# A nanobody at the surface of MutT

The starting design was a 119-residue nanobody set against a helix and neighbouring loops of MutT, an 8-oxo-dGTP pyrophosphatase of the NUDIX family from Microbacterium.

Target sequence: MKAAQLRESAYVIAFTADGSHVLLAPRDDGAGLEIPGGGRDARESIRDAALRETFEETGVTIAGELRKLLVHLDWFFDESDGRMYVSKQHFFIASLPPRTPVSDQSLLTETSSAGDHLNPNDADVIALAFQKRL

Starting nanobody: QVQLVESGGGLVQAGGSLRLSCAASGSISNVIAEGWYRQAPGKQRELVATINSYGNTMYADSVKGRFTISRDNAKNTVYLQMNSLKPEDTAVYYCRHRIRGIFGSVNYWGQGTQVTVSS

Predicted starting complex, target first:
């Protein structure tokens, strides 16, 4: 029996200071938007991954506090290598100061309608993050 | 299939300059970001500079104002201009390309090029 392999990823939910907008990124499949983030390089900390992933996808540099929101765990089996994987997703909250540079202003999505662009799980996480943003 | 080849490393005196190049061979599409990392002996690999598909750049604090990342799309090459080099910059420098995929992003790494800065 093979031990399960850990895969870690980091995500940042960043709101404008007044909470009116949330920063999203284009989905990898082109079918909408998602919370910025992605897989951790084995050689970087989870916090550094969160910062790098957010910058690379949106152009935003998170300068302030990066607060932990939650960790989501899931399991899956990959038949290609016969291994079980644990998916460990780290979610963080951040605040964007006024006039924070963004690669594309359309990535700042109205918080009240952000769920219209997201899968249900991401929408639920954003709603929780909004409650805890202060 | 992507192969990344770094060049431009070497030995240089403190205060000197080097220009690293990373040429990508093969077909590249859906690039999210390209960057440079470095690893000194006994230390973790660290981000030095990254440039996203929009052209925005981010640098490690230790190199800000001294290093510049740029991209030449016609040559499919990313560069790291390193000025005012210090002995602390001595490391193996790795090129990295982050590519958008259906199941999330994938990183491709070069094999590295040595930079040695003598005092």
């Amino acid at each position: 029996m093979k031990a399960a392999q850990l895969r870690e990823s980091a995500y940042v939910i960043a709101f404008t200071a007044d909470g009116s907008h949330v920063l999203l990124a284009p989905r990898d499949d082109g079918a909408g938007l998602e919370i910025p983030g992605g897989g951790r390089d084995a050689r970087e900390s989870i916090r550094d991954a969160a910062l790098r992933e957010t910058f690379e996808e949106t152009g935003v540099t998170i300068a302030g506090e990066l607060r932990k929101l939650l960790v989501h765990l899931d399991w899956f089996f990959d038949e290609s290598d016969g291994r079980m994987y644990v998916s460990k997703q780290h979610f963080f909250i951040a605040s964007l100061p006024p006039r924070t540079p963004v690669s594309d202003q359309s990535l700042l999505t109205e918080t009240s309608s952000a769920g219209d662009h997201l899968n249900p799980n991401d929408a639920d996480v954003i709603a929780l993050a909004f409650q805890k943003r202060l | 299939q992507v192969q990344l080849v770094e060049s431009g490393g070497g030995l240089v005196q403190a205060g000197g300059s080097l220009r690293l190049s990373c040429a990508a061979s093969g077909s590249i599409s859906n690039v999210i970001a390209e960057g440079w990392y470095r690893q000194a002996p006994g230390k973790q690999r660290e981000l030095v500079a990254t440039i996203n598909s929009y052209g925005n750049t981010m640098y490690a604090d230790s190199v800000k104002g001294r290093f510049t990342i740029s991209r030449d799309n016609a040559k499919n090459t990313v560069y790291l201009q390193m000025n005012s080099l210090k002995p602390e910059d001595t490391a193996v420098y790795y090129c990295r390309h982050r590519i958008r995929g259906i199941f999330g992003s994938v990183n491709y790494w070069g094999q590295g090029t040595q930079v040695t800065v003598s005092s």

Residues are numbered sequentially along each chain, not by an antibody scheme. All structures and outcomes here were computed, and none was measured.

The target helix presented Phe55 beside the acidic Glu53, Glu56 and Glu57. The nanobody's CDR1 rested on Glu56, while CDR2 covered Phe55 and reached a target loop at Ser103 and Asp104. From CDR3, Arg96 and Arg98 formed salt bridges with the helix glutamates, and Arg100 paired with the target's Asp28.

## CDR2 and the acidic helix

The first candidate, asparagine 56 to tryptophan in CDR2, brought a predicted gain. Asn56 had lain against the target's Phe55 and hydrogen-bonded to Ser103. Tryptophan gave up that bond but spread across Phe55, Gly59, Pro101, Val102 and Ser103. Its broad ring probably suited this largely nonpolar patch, and the candidate became the running best.

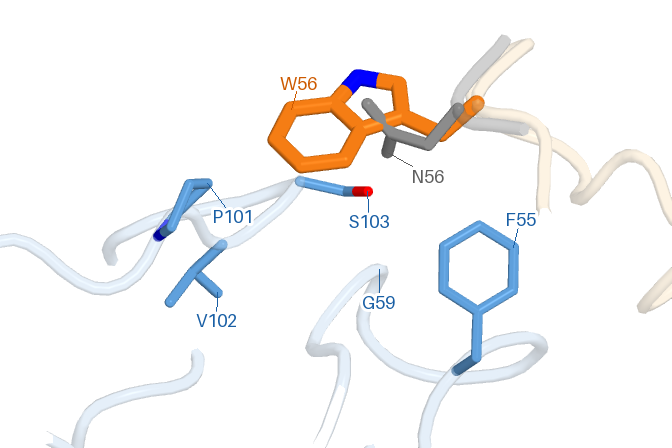
Asparagine 56 (gray) to tryptophan (orange), with target residues Phe55, Gly59, Pro101, Val102 and Ser103 in blue. Throughout, dashed lines are the polar contacts of just the one model drawn; some don't hold up in repeat predictions, and the text doesn't count them.

Swapping methionine 58 to tryptophan in CDR2 and arginine 98 to asparagine in CDR3 proved superior by the score. Met58 had touched the target's Arg52 and Phe55; tryptophan settled on Phe55 alone, which Trp56 now left. Asn98 replaced salt bridges with hydrogen bonds to Glu53 and Glu56, and escaped the like charge of Arg52. Aromatic packing or reduced repulsion may have helped, but neither was tested alone. Both swaps were kept.

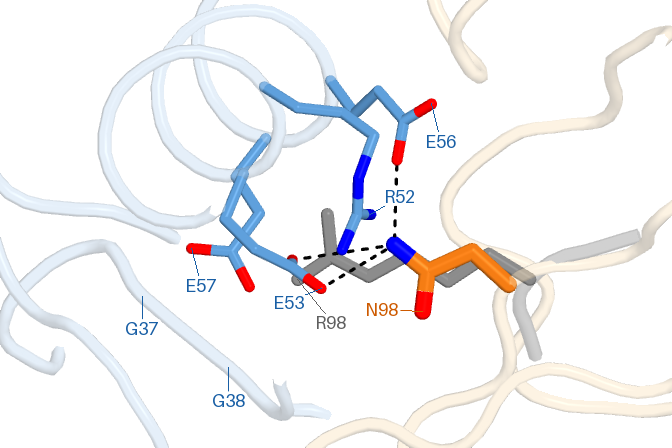
Arginine 98 to asparagine, near the target's Arg52, Glu53, Glu56 and Glu57.

A predicted loss followed from tryptophan 56 to leucine with asparagine 107 to histidine. Leucine touched the target's Phe55 and Gly59 but no longer reached Pro101, Val102 or Ser103. In CDR3, His107 turned a glancing contact with the target's Asp41 into a hydrogen bond. The lost loop coverage probably outweighed this, and the running best stood.

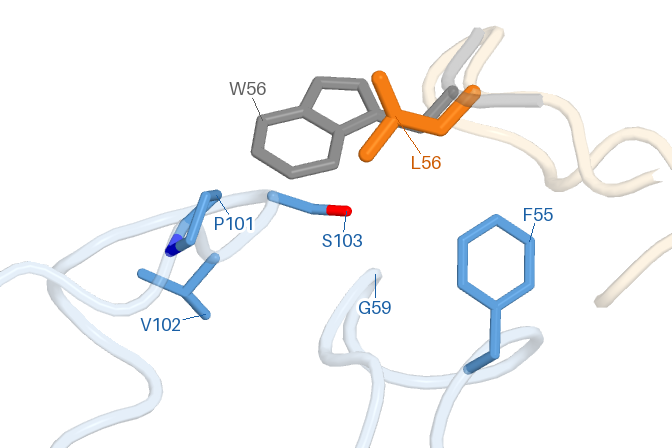
Tryptophan 56 to leucine, beside the target's Phe55, Gly59 and Pro101 to Ser103.

Asparagine 52 to leucine, paired with arginine 96 to tyrosine, was far inferior by the score, and the nanobody could not be placed reliably. In the running best, Asn52 of CDR2 hydrogen-bonded to the target's Ser103 and Phe55 backbone, while Arg96 formed a salt bridge with Glu56. Leucine cannot make those bonds and tyrosine lacks the charge, so either swap could have been responsible.

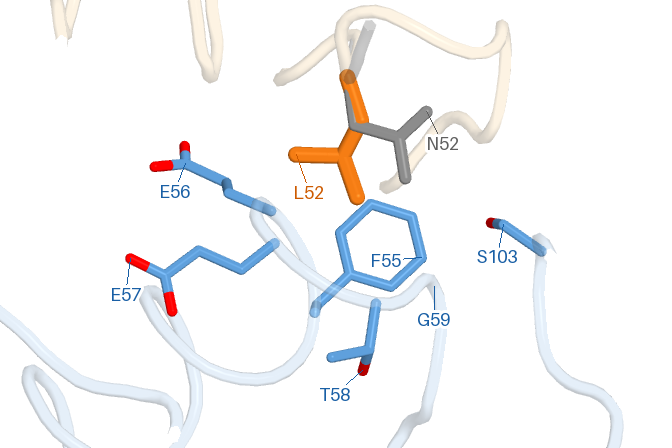
Asparagine 52 to leucine, laid onto the earlier pose near the target's Phe55, Glu56 and Ser103.

The next candidate combined asparagine 52 to tyrosine with tryptophan 56 to valine and suffered a large predicted loss. No dependable binding pose emerged. Tyrosine may have been too bulky for the asparagine's niche, and valine too short to reach the target loop around Pro101. Both pairs were discarded.

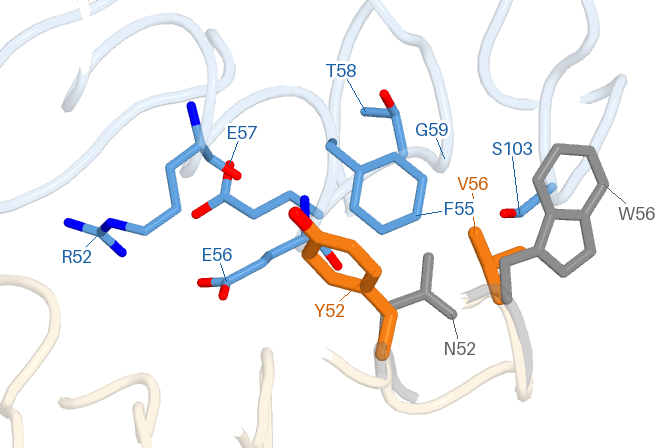
Asparagine 52 to tyrosine and tryptophan 56 to valine, overlaid on the earlier pose by the target's Phe55, Gly59 and Ser103.

## CDR3 and the target loops

Arginine 100 to lysine with glycine 104 to proline, both in CDR3, left the score essentially level. Like the arginine at this stage, lysine lay against the target's Asp28 and formed salt bridges with Glu34 and Glu57. Where glycine had grazed the target's Arg7, proline met Arg7, Ser9, Tyr11 and Gly38. The extra contact brought no evident benefit, and neither swap was retained.

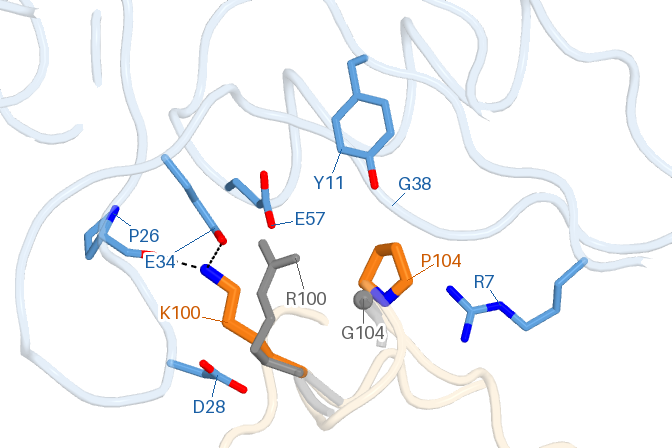
Arginine 100 to lysine and glycine 104 to proline, among the target's Arg7, Tyr11, Asp28, Glu34 and Glu57.

With asparagine 52 to threonine and tyrosine 54 to asparagine, the predicted loss was large. The pose became uncertain. Tyr54 of CDR2 had rested on the target's Ser103 and Asp104, a surface asparagine would cover poorly. Threonine, though polar, may have been too short to reproduce Asn52's hydrogen bonds.

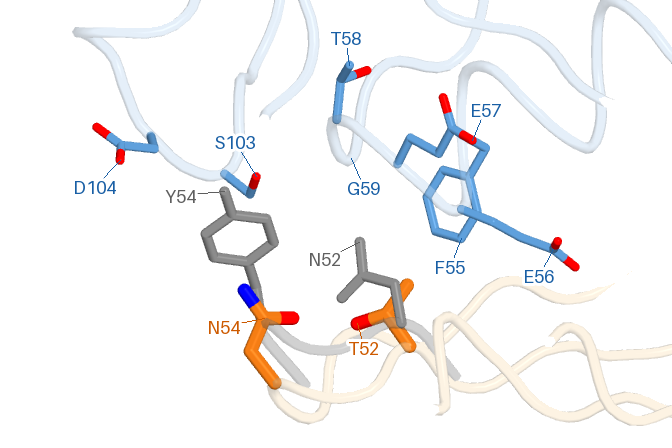
Asparagine 52 to threonine and tyrosine 54 to asparagine, near the target's Phe55, Glu56, Ser103 and Asp104.

Tyrosine 54 to threonine, together with glycine 101 to serine, was also far inferior by the score. Again there was no trustworthy pose. The nanobody had lost its ring against the target's Ser103 and Asp104. Its Gly101 had only brushed Asp28, although replacing a glycine can also restrict a loop's shape.

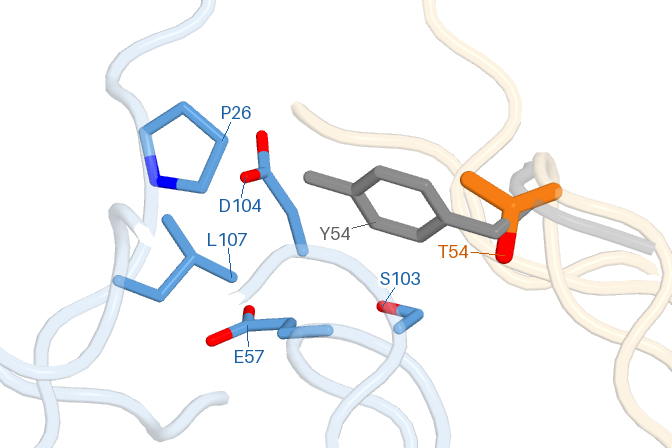
Tyrosine 54 to threonine, with the target's Pro26, Glu57, Ser103, Asp104 and Leu107.

Changing tyrosine 54 to glutamine and asparagine 107 to lysine produced a steep predicted loss. The placement was too doubtful to yield contacts. Flexible glutamine offered no flat face to the target loop, and lysine put a positive charge where Asn107 had skirted the target's Asp41 and Arg52. These three pairs, all dropped, suggested that position 54 needed a ring, though none isolated it.

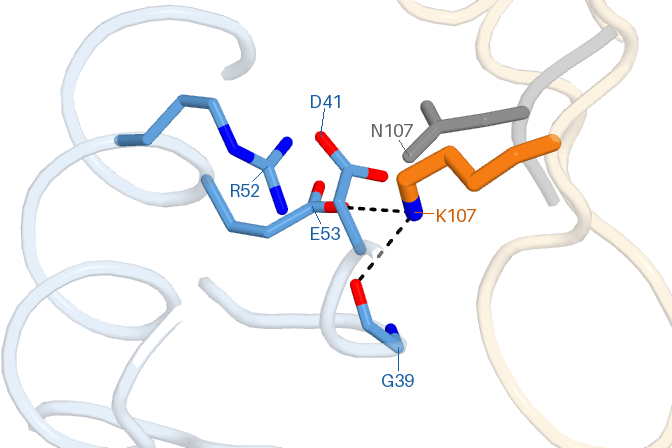
Asparagine 107 to lysine, near the target's Gly39, Asp41, Arg52 and Glu53.

Threonine 57 to alanine in CDR2 and phenylalanine 103 to arginine in CDR3 made a candidate that was superior by the score. Position 57 still only grazed the target's Phe55. Arg103, like the phenylalanine, lay against the target's Phe76 and hydrogen-bonded through its backbone to Arg7. The contacts did not explain the gain. Both swaps entered the running best.

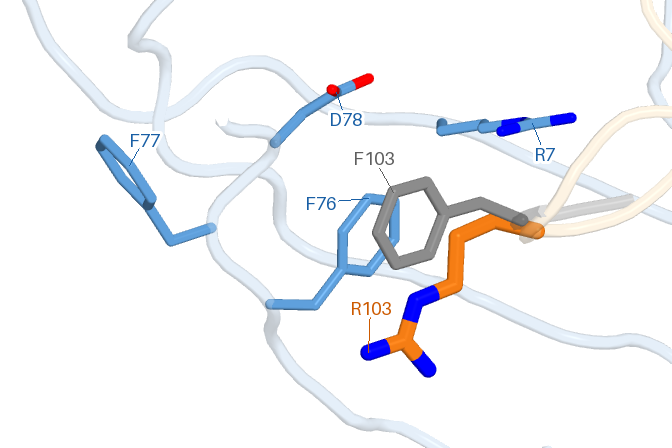
Phenylalanine 103 to arginine, beside the target's Arg7, Phe76, Phe77 and Asp78.

## Around Glu56 and Ser103

Alanine 33 to glycine with tyrosine 54 to phenylalanine gave a large predicted loss. Phenylalanine preserved the contacts with the target's Ser103 and Asp104. Glycine in CDR1, however, nearly lost touch with Glu56, and the nanobody's Thr50 stopped packing there too. Looser support around Glu56 was a plausible cause, although the missing tyrosine hydroxyl could also have mattered. The pair was set aside.

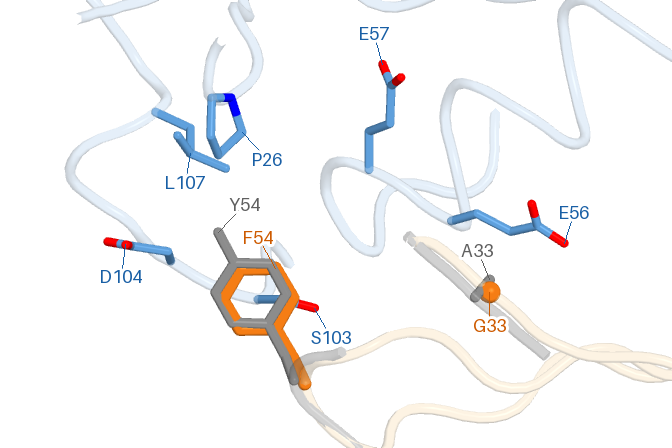
Tyrosine 54 to phenylalanine and alanine 33 to glycine, near the target's Glu56, Ser103 and Asp104.

A predicted gain came with tyrosine 54 to tryptophan and asparagine 98 back to arginine. The larger ring held the target's Ser103 and Asp104 and extended to Pro26, Glu57 and Leu107. Arg98 restored its salt bridges with Glu53, Glu56 and Glu57, despite the nearby Arg52. Wider packing and charge pairing could each have contributed, and both swaps were carried forward.

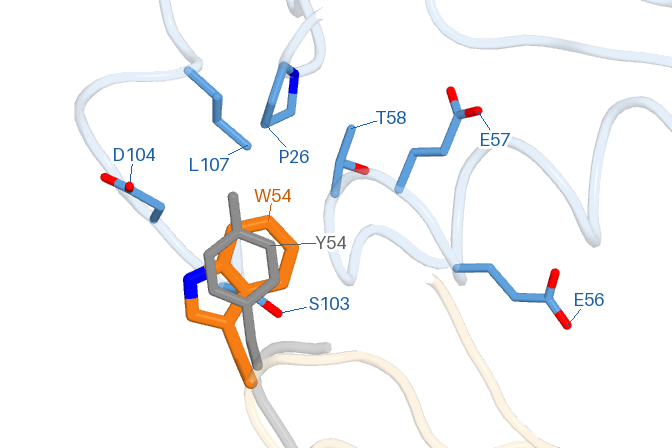
Tyrosine 54 to tryptophan, among the target's Pro26, Glu57, Ser103, Asp104 and Leu107.

Arginine 98 to tyrosine, made alone, caused no appreciable predicted change. Tyrosine gave up the salt bridges, instead lying against the target's Glu53 and hydrogen-bonding to it. Relief from Arg52's like charge may have offset the lost attraction. Arginine stayed, but its dispensability hinted that Trp54 had driven the preceding gain.

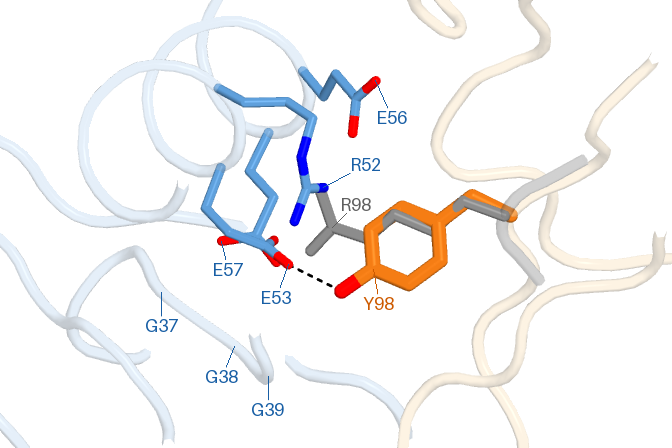
Arginine 98 to tyrosine, facing the target's Arg52, Glu53, Glu56 and Glu57.

The lone swap of asparagine 52 to aspartate was far inferior by the score and was dropped. No reliable pose remained. Asn52 had been touching the target's Glu56 and hydrogen-bonding to Ser103. Aspartate has nearly the same shape, but lacks a hydrogen-bond donor and would set a negative charge beside Glu56. Together with the other replacements, this suggested a need for a compact, neutral amide.

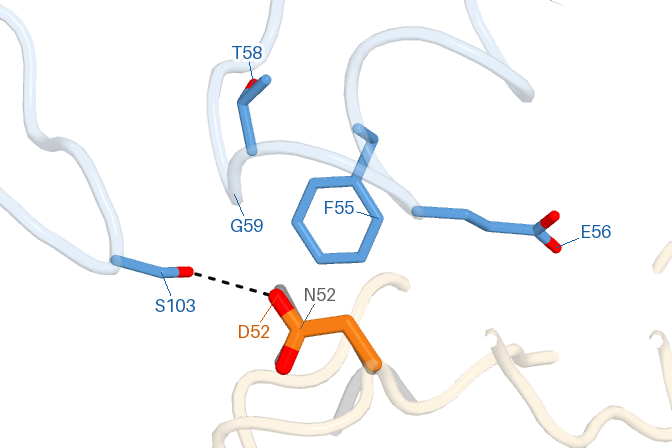
Asparagine 52 to aspartate, near the target's Phe55, Glu56, Thr58, Gly59 and Ser103.

## The rim of the interface

Isoleucine 28 to threonine in CDR1 and isoleucine 102 to leucine in CDR3 scored about even with the running best. Neither position touched the target consistently, before or after. Elsewhere, Arg100 lost its salt bridge with the target's Asp28, at no evident cost. The swaps were not kept.

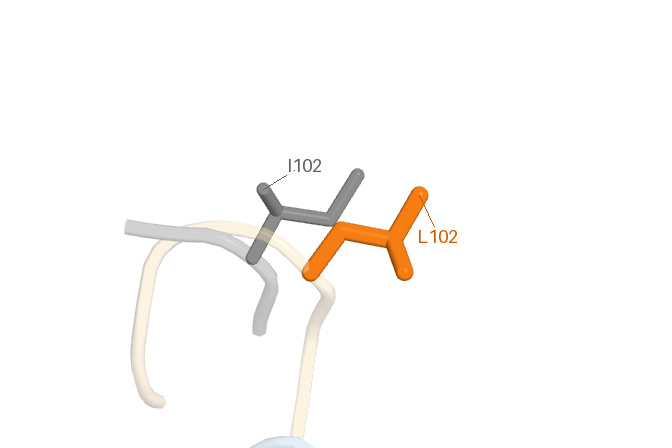
Isoleucine 102 to leucine, with no target residue close enough to be drawn.

## The interface as a whole

The overall best was the candidate that introduced Trp54. It differed from the start by Trp54, Trp56, Ala57, Trp58 and Arg103, had a confidently predicted interface, and was far superior by the score.

Final nanobody: QVQLVESGGGLVQAGGSLRLSCAASGSISNVIAEGWYRQAPGKQRELVATINSWGWAWYADSVKGRFTISRDNAKNTVYLQMNSLKPEDTAVYYCRHRIRGIRGSVNYWGQGTQVTVSS

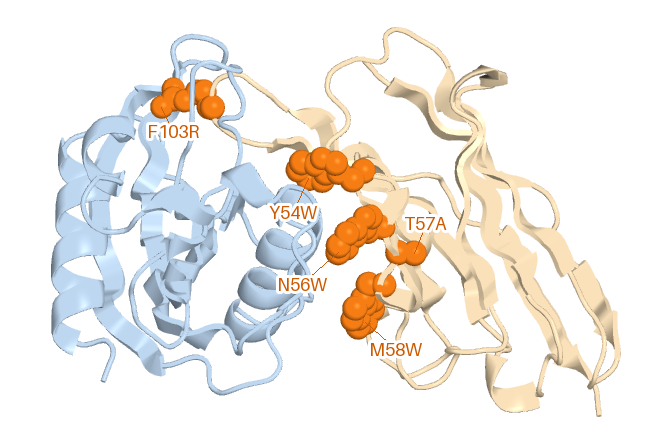
The final complex, with the target pale blue, the nanobody pale orange and side chains that differ from the start as orange spheres.

The predictions favored broad aromatic side chains in CDR2: Trp56 over the target's Gly59 and Pro101 to Ser103 and, with less direct evidence, Trp54 reaching from Pro26 to Leu107 and Trp58 on Phe55. They favored a neutral Asn52 between the target's Glu56 and Ser103, with Ala33, Thr50 and positively charged Arg96 also attending Glu56. Position 98 accepted arginine or a neutral hydrogen-bonding side chain, and position 100 appeared to accept either arginine or lysine. The clearest thing to avoid was an acid at 52, while candidates with other replacements there, or smaller side chains at 33, 54 or 56, were also consistently disfavored.